# Fitting a nanobody to a Rap1a immunity protein

How do you grip a surface that is part grease and part charge? Our site, on a bacterial protein containing a Rap1a immunity protein domain, posed that problem. Its helices and loops mixed nonpolar side chains with acidic and basic ones, and a binder had to cover the first kind while accommodating the others.

Here is the target: MKNLALTLICAAALCLCFTKKSDAAYLTALDLLTMCDSGEKARQETCASYIAGVVDYHRLIHSLGTAPTVDFCVPGKMKLEDVILHVTQYLKKQPQHDAFIASPAIALALYHYFPCKGGTRNASVQRK

And here is the starting nanobody: QVQLQESGGGLVQAGGSLRLSCAASERSPDLLSMGWFRQAPGREREFLAQIRWSDGATYYAESVKDRTTISRDNAKNTVYLEMNNLNADDTGIYFCAALVAGGGKNNGAWSYWGQGTQVTVSS

Predicted complex (target, then binder):
Amino acid sequence: MKNLALTLICAAALCLCFTKKSDAAYLTALDLLTMCDSGEKARQETCASYIAGVVDYHRLIHSLGTAPTVDFCVPGKMKLEDVILHVTQYLKKQPQHDAFIASPAIALALYHYFPCKGGTRNASVQRK
Amino acid sequence: QVQLQESGGGLVQAGGSLRLSCAASERSPDLLSMGWFRQAPGREREFLAQIRWSDGATYYAESVKDRTTISRDNAKNTVYLEMNNLNADDTGIYFCAALVAGGGKNNGAWSYWGQGTQVTVSS
């Protein structure tokens, strides 16, 4: 009786969590940029985590030979802080992307600076 | 949550100018950007211009950028659209829209829309 009741409560809680799937799907590029530029540490950490997730996923699909058309190659030794700086500098200067979903806008930003072999862009960011 | 109210539409002469206003009901901390769209009879809704609330950065549709200005008044929570050298093809319903934080849920940025204001260009 107690084990069954506890199981039902846990299952109901899990179902409630899954039934809230409509709360958030995507961020826009401008939404992300405001998080990155926020003075609040929690929002800055959300920015960093989001960008890190996009980069990590892209590295996986690149290593599997299934890289997308917008194929970026972030240098392996680059600190996440510098990756974020490149993304935010690009998004600030490209307001036409403000309404894009954030993850493809990140890809466009990183492709601009770090296209993989055969890309049309050649710029490298010099760190001091 | 954000209510948008357009004004300034009506009948204008060809070669003339329009100035539309869109007031947001309150400055929401979630309000990030505002934009203008239009819909001519029998055509799809067309993007015209957008302005970022934080720094005033603008972007214009290529077809209208040479005769269009979007601006903002932060004190009034209001954005403006000015368009010069009007012609009959500019006739339609003009909408303002808001881009808000978390508004990409439906794979679309523009979560709130005004009711629209009619602009009719006469010859």
């Amino acid at each position: 009786m107690k084990n069954l009741a506890l199981t039902l409560i846990c299952a109901a809680a899990l179902c409630l969590c899954f039934t809230k799937k409509s709360d958030a799907a995507y961020l826009t590029a401008l939404d992300l940029l405001t998080m990155c530029d926020s003075g609040e540490k929690a929002r800055q950490e959300t920015c960093a985590s989001y960008i890190a997730g996009v980069v990590d996923y892209h590295r996986l699909i690149h290593s599997l030979g299934t890289a997308p058309t917008v194929d970026f190659c972030v240098p392996g030794k680059m600190k996440l802080e510098d990756v974020i700086l490149h993304v935010t500098q690009y998004l600030k200067k490209q307001p036409q992307h403000d309404a894009f979903i954030a993850s493809p806008a990140i890809a466009l930003a990183l492709y601009h600076y770090f296209p993989c072999k055969g890309g049309t862009r050649n710029a490298s960011v010099q760190r001091k | 949550q954000v209510q948008l109210q357009e004004s300034g539409g009506g009948l204008v002469q060809a070669g003339g100018s329009l100035r539309l206003s869109c007031a947001a009901s309150e400055r929401s901390p979630d309000l990030l950007s505002m934009g203008w769209f239009r819909q001519a009879p029998g055509r799809e809704r067309e993007f015209l211009a957008q302005i970022r609330w934080s720094d005033g950065a603008t972007y214009y549709a290529e077809s209208v950028k040479d005769r269009t200005t979007i601006s903002r008044d932060n004190a009034k929570n209001t954005v403006y659209l000015e368009m010069n050298n009007l012609n009959a093809d500019d006739t339609g319903i003009y909408f303002c829209a808001a881009l808000v934080a978390g508004g990409g849920k439906n794979n679309g940025a523009w979560s709130y829309w005004g009711q629209g204001t009619q602009v009719t260009v006469s010859s």

All structures and binding outcomes here were computed, not measured. Residues are numbered sequentially along each chain, without an antibody numbering scheme.

At the outset, the binder's CDR1 loop lay against the target's Leu30 and Asp31. CDR2 met the stretch from Leu91 to Asp98, while CDR3 reached Leu30, Asp31, Ala99 and Ile101. Each variant carried one mutation and was compared with the best design so far.

## Around the target's Leu30, Ile101 and Pro95

We began with Leu32 to Tyr in CDR1, and predicted binding went down. The leucine had rested on the target's Leu30 and Asp31. Tyrosine kept Leu30 but traded Asp31 for Thr34, and the binder's Arg52 lost its own contact with Leu30. Perhaps the larger ring disturbed the packing there.

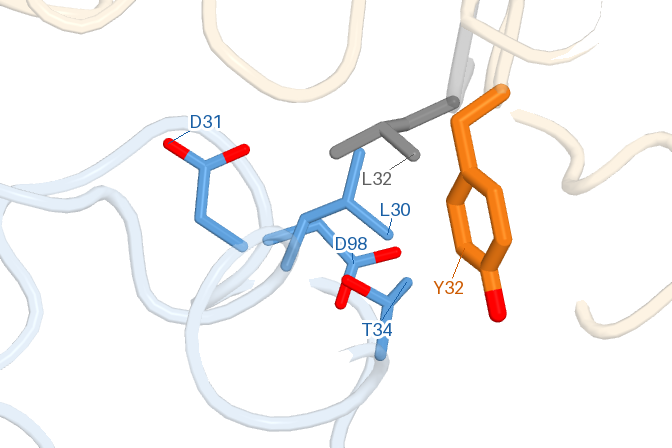
Leu32 to Tyr near the target's Leu30, Asp31, Thr34 and Asp98, with the old side chain gray, the new one orange and target residues blue. Only one of the repeated predictions is pictured each time, with dashes for its possible hydrogen bonds; a bond that most other predictions lack is treated as absent in the text.

Against the best design so far, Asn107 to Leu in CDR3 was predicted to be about equivalent. Asparagine had leaned on the target's Ile101, whereas leucine only grazed Ala24. Apparently that contact with Ile101 was expendable.

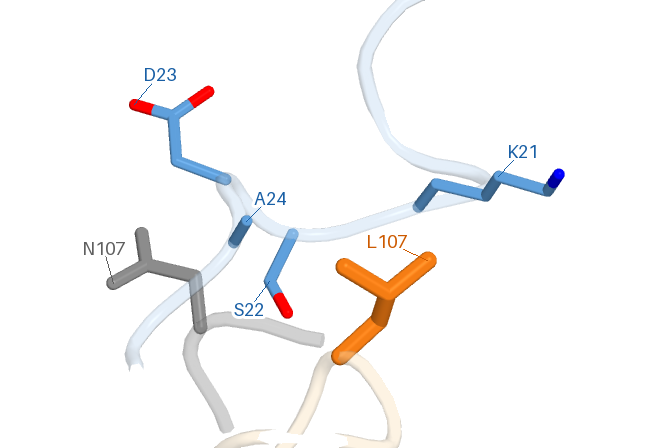
Asn107 to Leu near the target's Lys21 through Ala24, with the old binder laid onto the new pose.

With Ala57 changed to Pro in CDR2, the binder was expected to hold less strongly. Both residues sat against the target's Pro95, so the contacts did not explain the drop. Proline may have constrained the loop's backbone unfavorably.

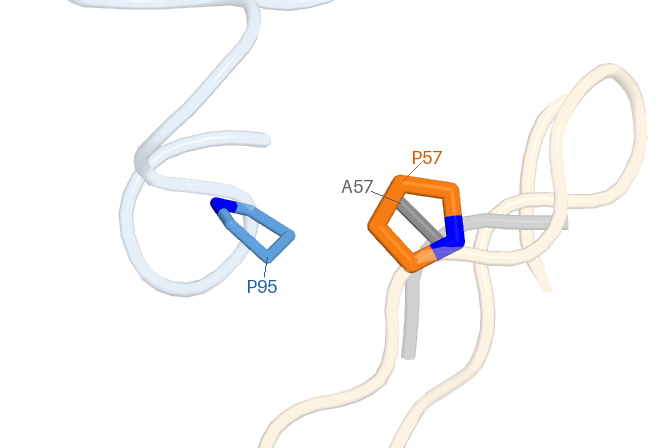
Ala57 to Pro beside the target's Pro95.

## The backbone beside the target's Asp31

The model said that Gly102 to Asp in CDR3 greatly weakened the interface. Glycine's backbone had made a hydrogen bond to the target's Asp31, but the variant could not be placed with confidence. A side chain here may have crowded that close approach, with repulsion between two carboxylates adding to the cost.

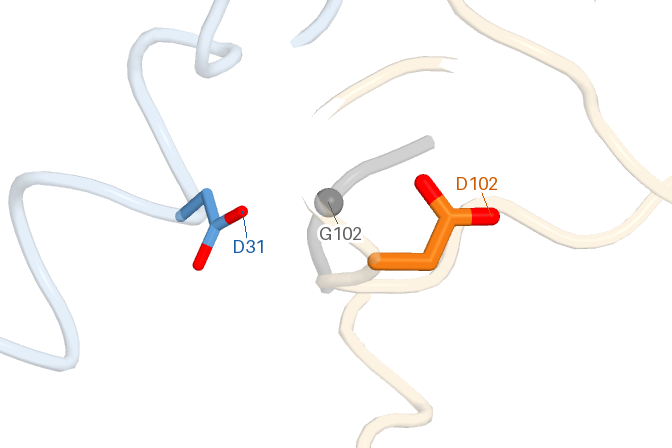
Gly102 to Asp near the target's Asp31, with the variant laid onto the earlier design's pose.

For Gly102 to Gln, computed binding went down. Glutamine only brushed the target's Asp31, the backbone hydrogen bond disappeared, and the binder's Leu32 lost touch with Asp31 too. Since glutamine is neutral, charge was probably only part of the story, and glycine's small size or flexibility seemed to matter.

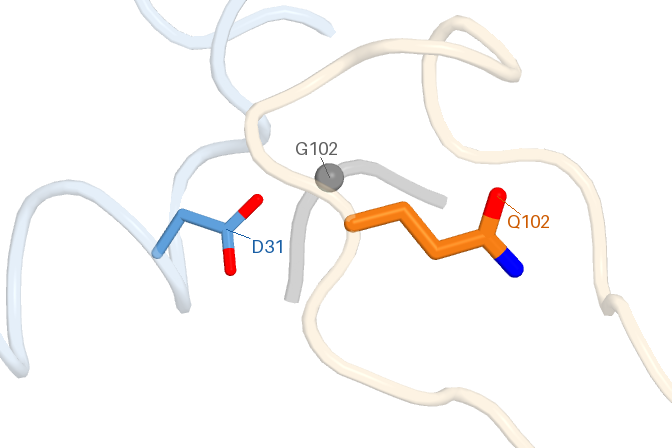
Gly102 to Gln beside the target's Asp31.

## CDR2 and the target's Asp98

Arg52 to Asn was predicted to be far weaker than the best design so far. The arginine had done three jobs on the target: lying against Leu30 and Pro95, hydrogen bonding to the backbone of Leu91 and Lys92, and forming a salt bridge with Asp98. Asparagine, short and neutral, presumably could not cover them, and no reliable pose emerged.

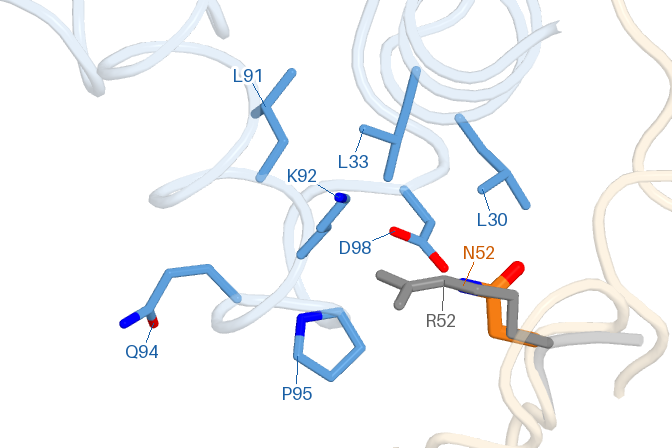
Arg52 to Asn, laid onto the earlier design's pose, near the target's Leu30, Leu91, Lys92, Pro95 and Asp98.

Given Arg52 to Glu, the binder was expected to bind much less strongly. Again the placement was uncertain. Glutamate cannot donate arginine's hydrogen bonds, and in the old pose it would have pointed a negative charge toward the target's Asp98.

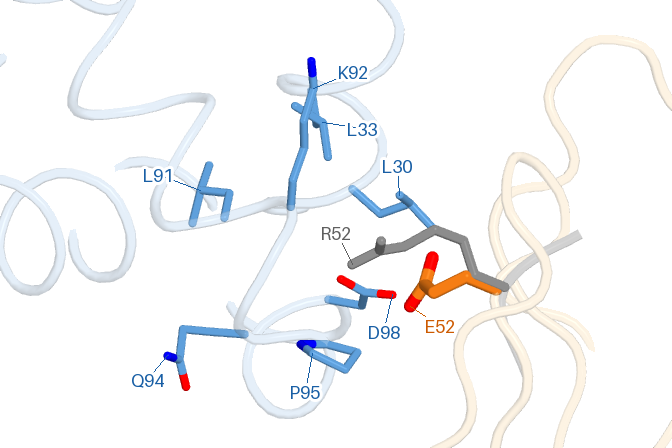
Arg52 to Glu, laid onto the earlier design's pose, near the target's Leu91, Lys92, Pro95 and Asp98.

## CDR3 along the target's Tyr26, Asp31 and Ala99

According to the model, Lys105 to Tyr strengthened the interface. Lysine had merely skimmed the target's Ser22, Asp23, Ala24 and Tyr26. Tyrosine settled against Tyr26 and Ile101 and made a backbone-to-backbone hydrogen bond with Tyr26, while the binder's Asn106 gained a hydrogen bond to the backbone of the target's Ala24. The ring probably seated the loop by covering nonpolar surface. This variant became the best design so far.

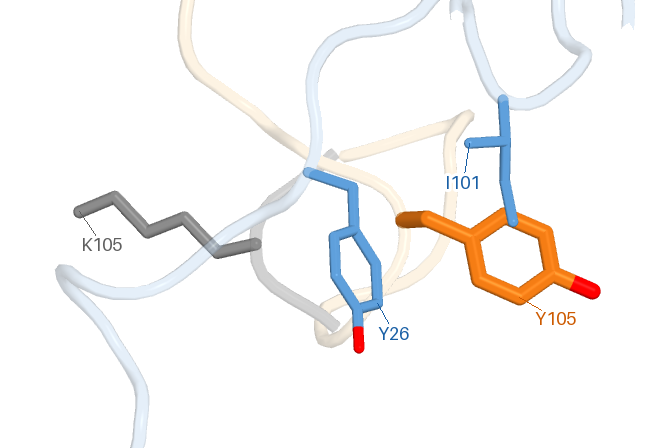
Lys105 to Tyr with the target's Tyr26 and Ile101, the old binder laid onto the new pose.

On that background came Ala101 to Phe, and predicted binding went up. Alanine had scarcely reached the target's Asp31, but phenylalanine lay across Asp31, Thr34, Met35 and Arg43. Methionine is a good partner for an aromatic ring, as arginine can be, so the ring likely filled an unused patch. The best design so far now carried both Tyr105 and Phe101.

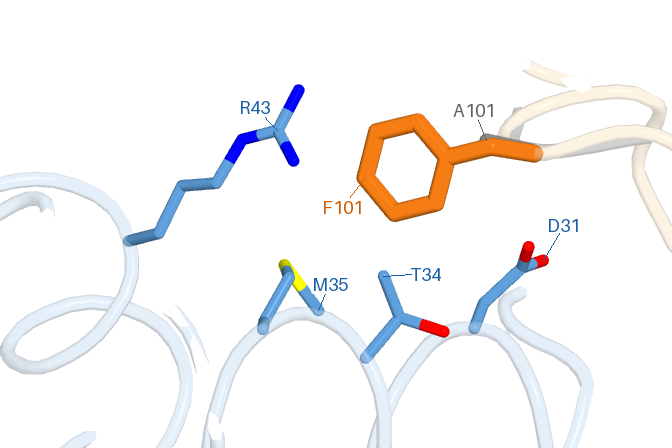
Ala101 to Phe among the target's Asp31, Thr34, Met35 and Arg43.

Compared with that design, Val100 to Asn was computed to be roughly equivalent. Each side chain made only glancing contact with the target's Asp31, which may be why adding polarity mattered so little.

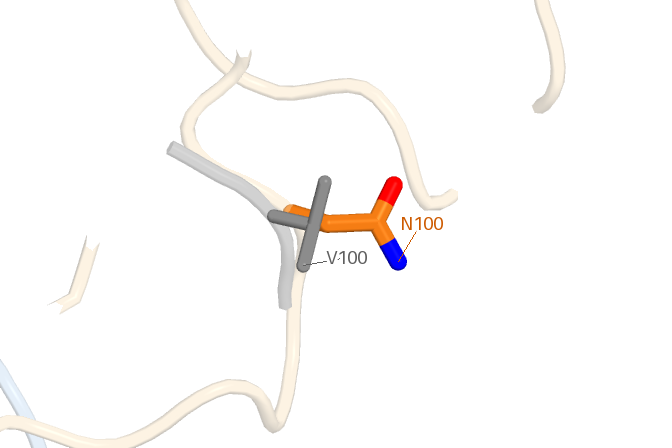
Val100 to Asn, with no target residue close enough to be drawn.

With Trp110 changed to Ile, the binder was expected to hold far less strongly. Tryptophan had rested on the target's Ala99, while isoleucine found no lasting contact. The binder's Arg52 also lost its packing against the target's Lys92, and the binder's Asn106 came away from the target's Tyr26. Losses so widespread suggested that the big ring helped support the binding surface.

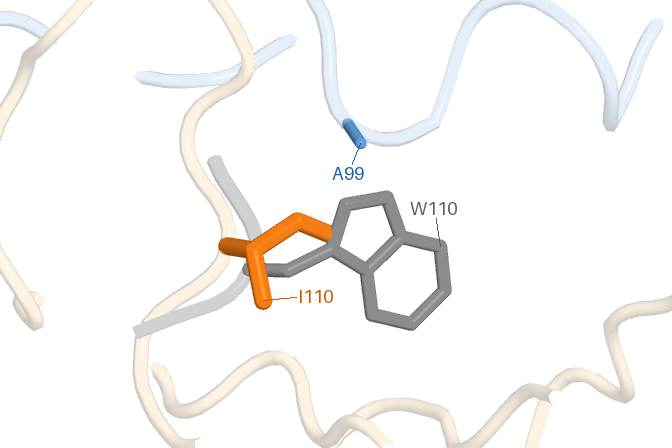
Trp110 to Ile near the target's Ala99, with the old binder laid onto the new pose.

## From the target's Asp98 across to Arg43

The model had Arg52 to Gly weakening the interface severely. In the best design so far, arginine lay against the target's Leu30 and Lys92 and retained its hydrogen bonds and salt bridge. Glycine had no side chain to offer, and the complex had no dependable pose. Evidently the additions in CDR3 could not compensate.

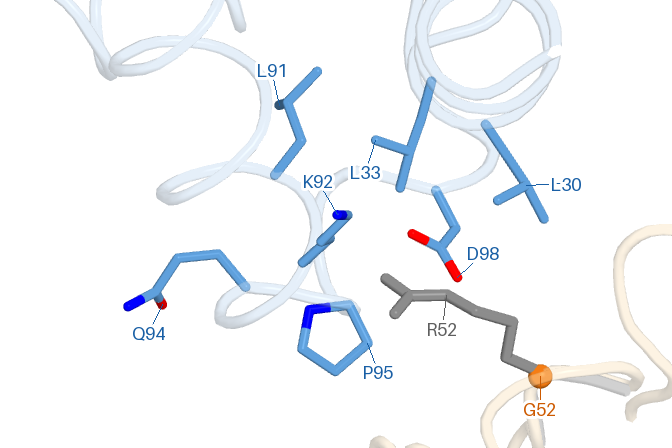
Arg52 to Gly, laid onto the earlier design's pose, near the target's Leu30, Leu91, Lys92 and Asp98.

For Phe101 to Lys, predicted binding fell. The ring's packing on the target's Asp31, Thr34, Met35 and Arg43 gave way to a positive charge close to Arg43. Lost packing and repulsion probably both contributed.

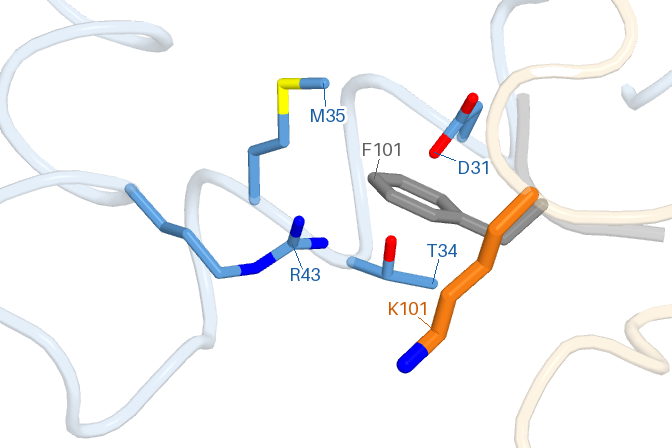
Phe101 to Lys near the target's Asp31, Thr34, Met35 and Arg43.

Arg52 to Pro came out far weaker in the prediction than the best design so far. No trustworthy pose was found. Proline could supply neither the salt bridge to the target's Asp98 nor the hydrogen bonds to Leu91 and Lys92. Four quite different replacements had now fared alike, pointing to the loss of arginine as the common cause.

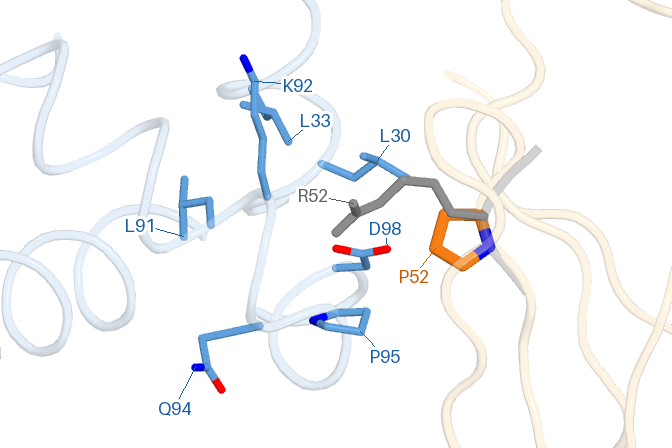
Arg52 to Pro, laid onto the earlier design's pose, near the target's Leu91, Lys92, Pro95 and Asp98.

## The target's Leu30 and its neighbors

Carrying Leu32 to Arg, the binder was expected to bind much less strongly. Leucine had by now been resting on the target's Leu30 and Thr34. Arginine kept Leu30 and hydrogen bonded to Thr34, but brought its charge near the target's Arg43. As with tyrosine here, the binder's Arg52 lost contact with Leu30. Bulk may have hurt both variants, with repulsion adding to this one's penalty.

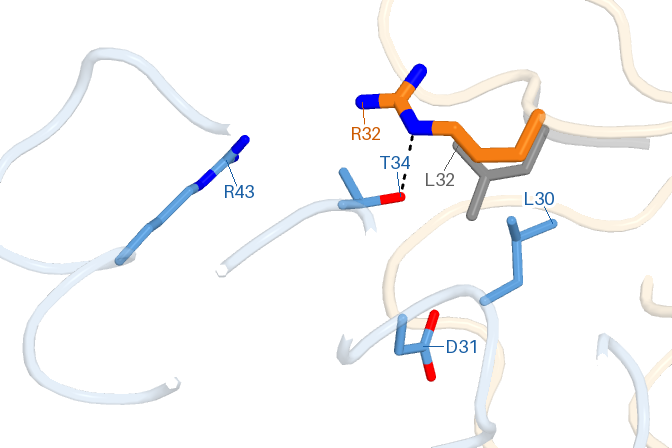
Leu32 to Arg near the target's Leu30, Asp31, Thr34 and Arg43.

The model said that Val100 to Ala left the interface about as strong as before. Like valine, alanine hardly touched the target's Asp31. A few contacts appeared elsewhere without changing the outcome, and Val100 stayed.

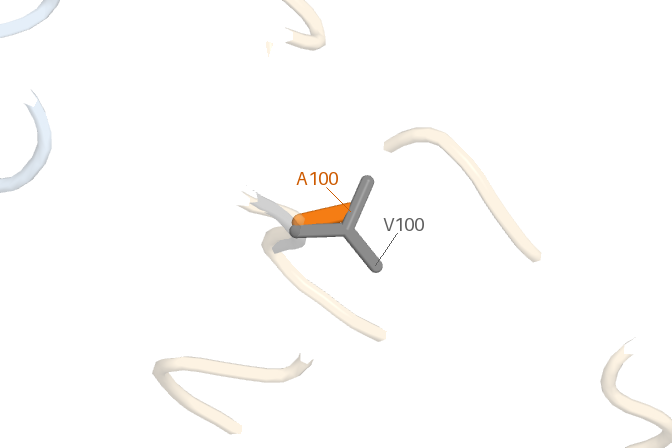
Val100 to Ala, with no target residue near enough to be drawn.

With Leu99 to Glu in CDR3, computed binding dropped sharply. The binder's leucine had spanned the target's Leu30 and Ala99, and the variant could not be positioned reliably. In the old pose, a carboxylate would have faced that nonpolar patch with the target's Asp31 and Asp98 nearby, a likely mismatch on both counts.

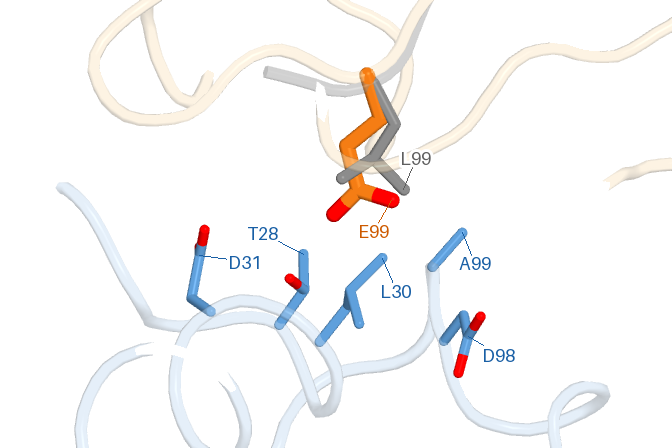
Leu99 to Glu, laid onto the earlier design's pose, near the target's Leu30, Asp31, Asp98 and Ala99.

Set against the best design so far, Phe101 to Trp was predicted to be weaker. Tryptophan kept phenylalanine's contacts with the target's Asp31, Thr34 and Met35 but lost Arg43. The patch seemed to call for a particular ring shape, which extra bulk could not replace.

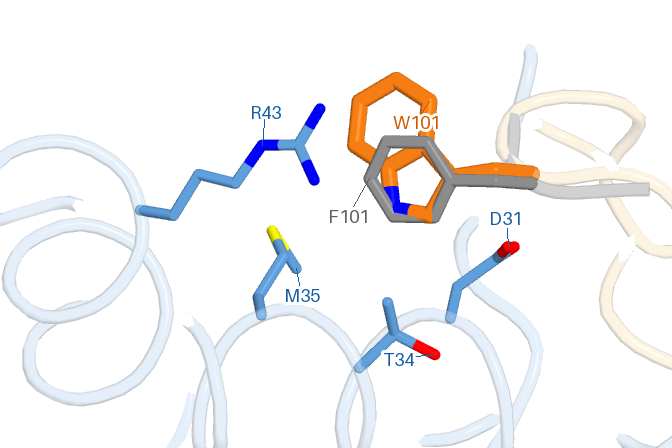
Phe101 to Trp among the target's Asp31, Thr34, Met35 and Arg43.

## The interface as a whole

The best design overall combined Lys105 to Tyr with Ala101 to Phe. It was predicted to bind far better than the starting nanobody, although its modelled interface was only moderately confident.

Here is its sequence: QVQLQESGGGLVQAGGSLRLSCAASERSPDLLSMGWFRQAPGREREFLAQIRWSDGATYYAESVKDRTTISRDNAKNTVYLEMNNLNADDTGIYFCAALVFGGGYNNGAWSYWGQGTQVTVSS

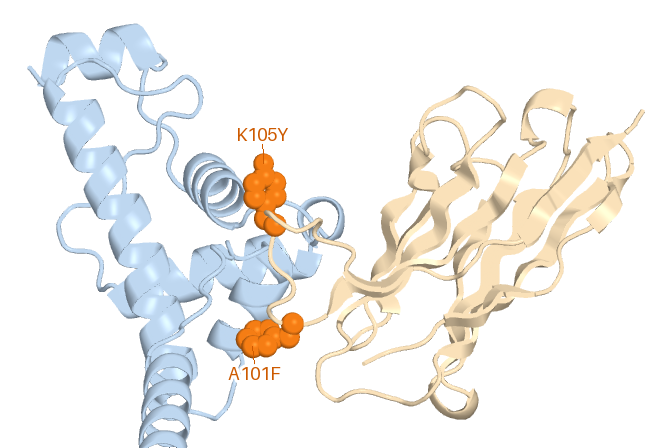
The final complex, with the target pale blue, the binder pale orange and the side chains that differ from the start as orange spheres.

So what did this target want? The predictions favored arginine at binder position 52, reaching the target's Asp98 and the backbone of Leu91 and Lys92. They favored leucines at binder positions 32 and 99 around the target's Leu30, tryptophan at 110 over its Ala99, and glycine at 102 beside its Asp31. Aromatic rings suited two lightly engaged spots: tyrosine at 105 against the target's Tyr26 and Ile101, and phenylalanine at 101 across its Asp31, Thr34, Met35 and Arg43. Binder positions 100 and 107 tolerated the changes tried, while Gln50 and Tyr59 contacted the target's Pro95 and Gln96 region but went untested.

The predictions argued against positive charge near the target's Arg43 and against acidic residues at binder positions 52, 99 and 102. They also disfavored proline at 57, and side chains larger than leucine at 32 or phenylalanine at 101.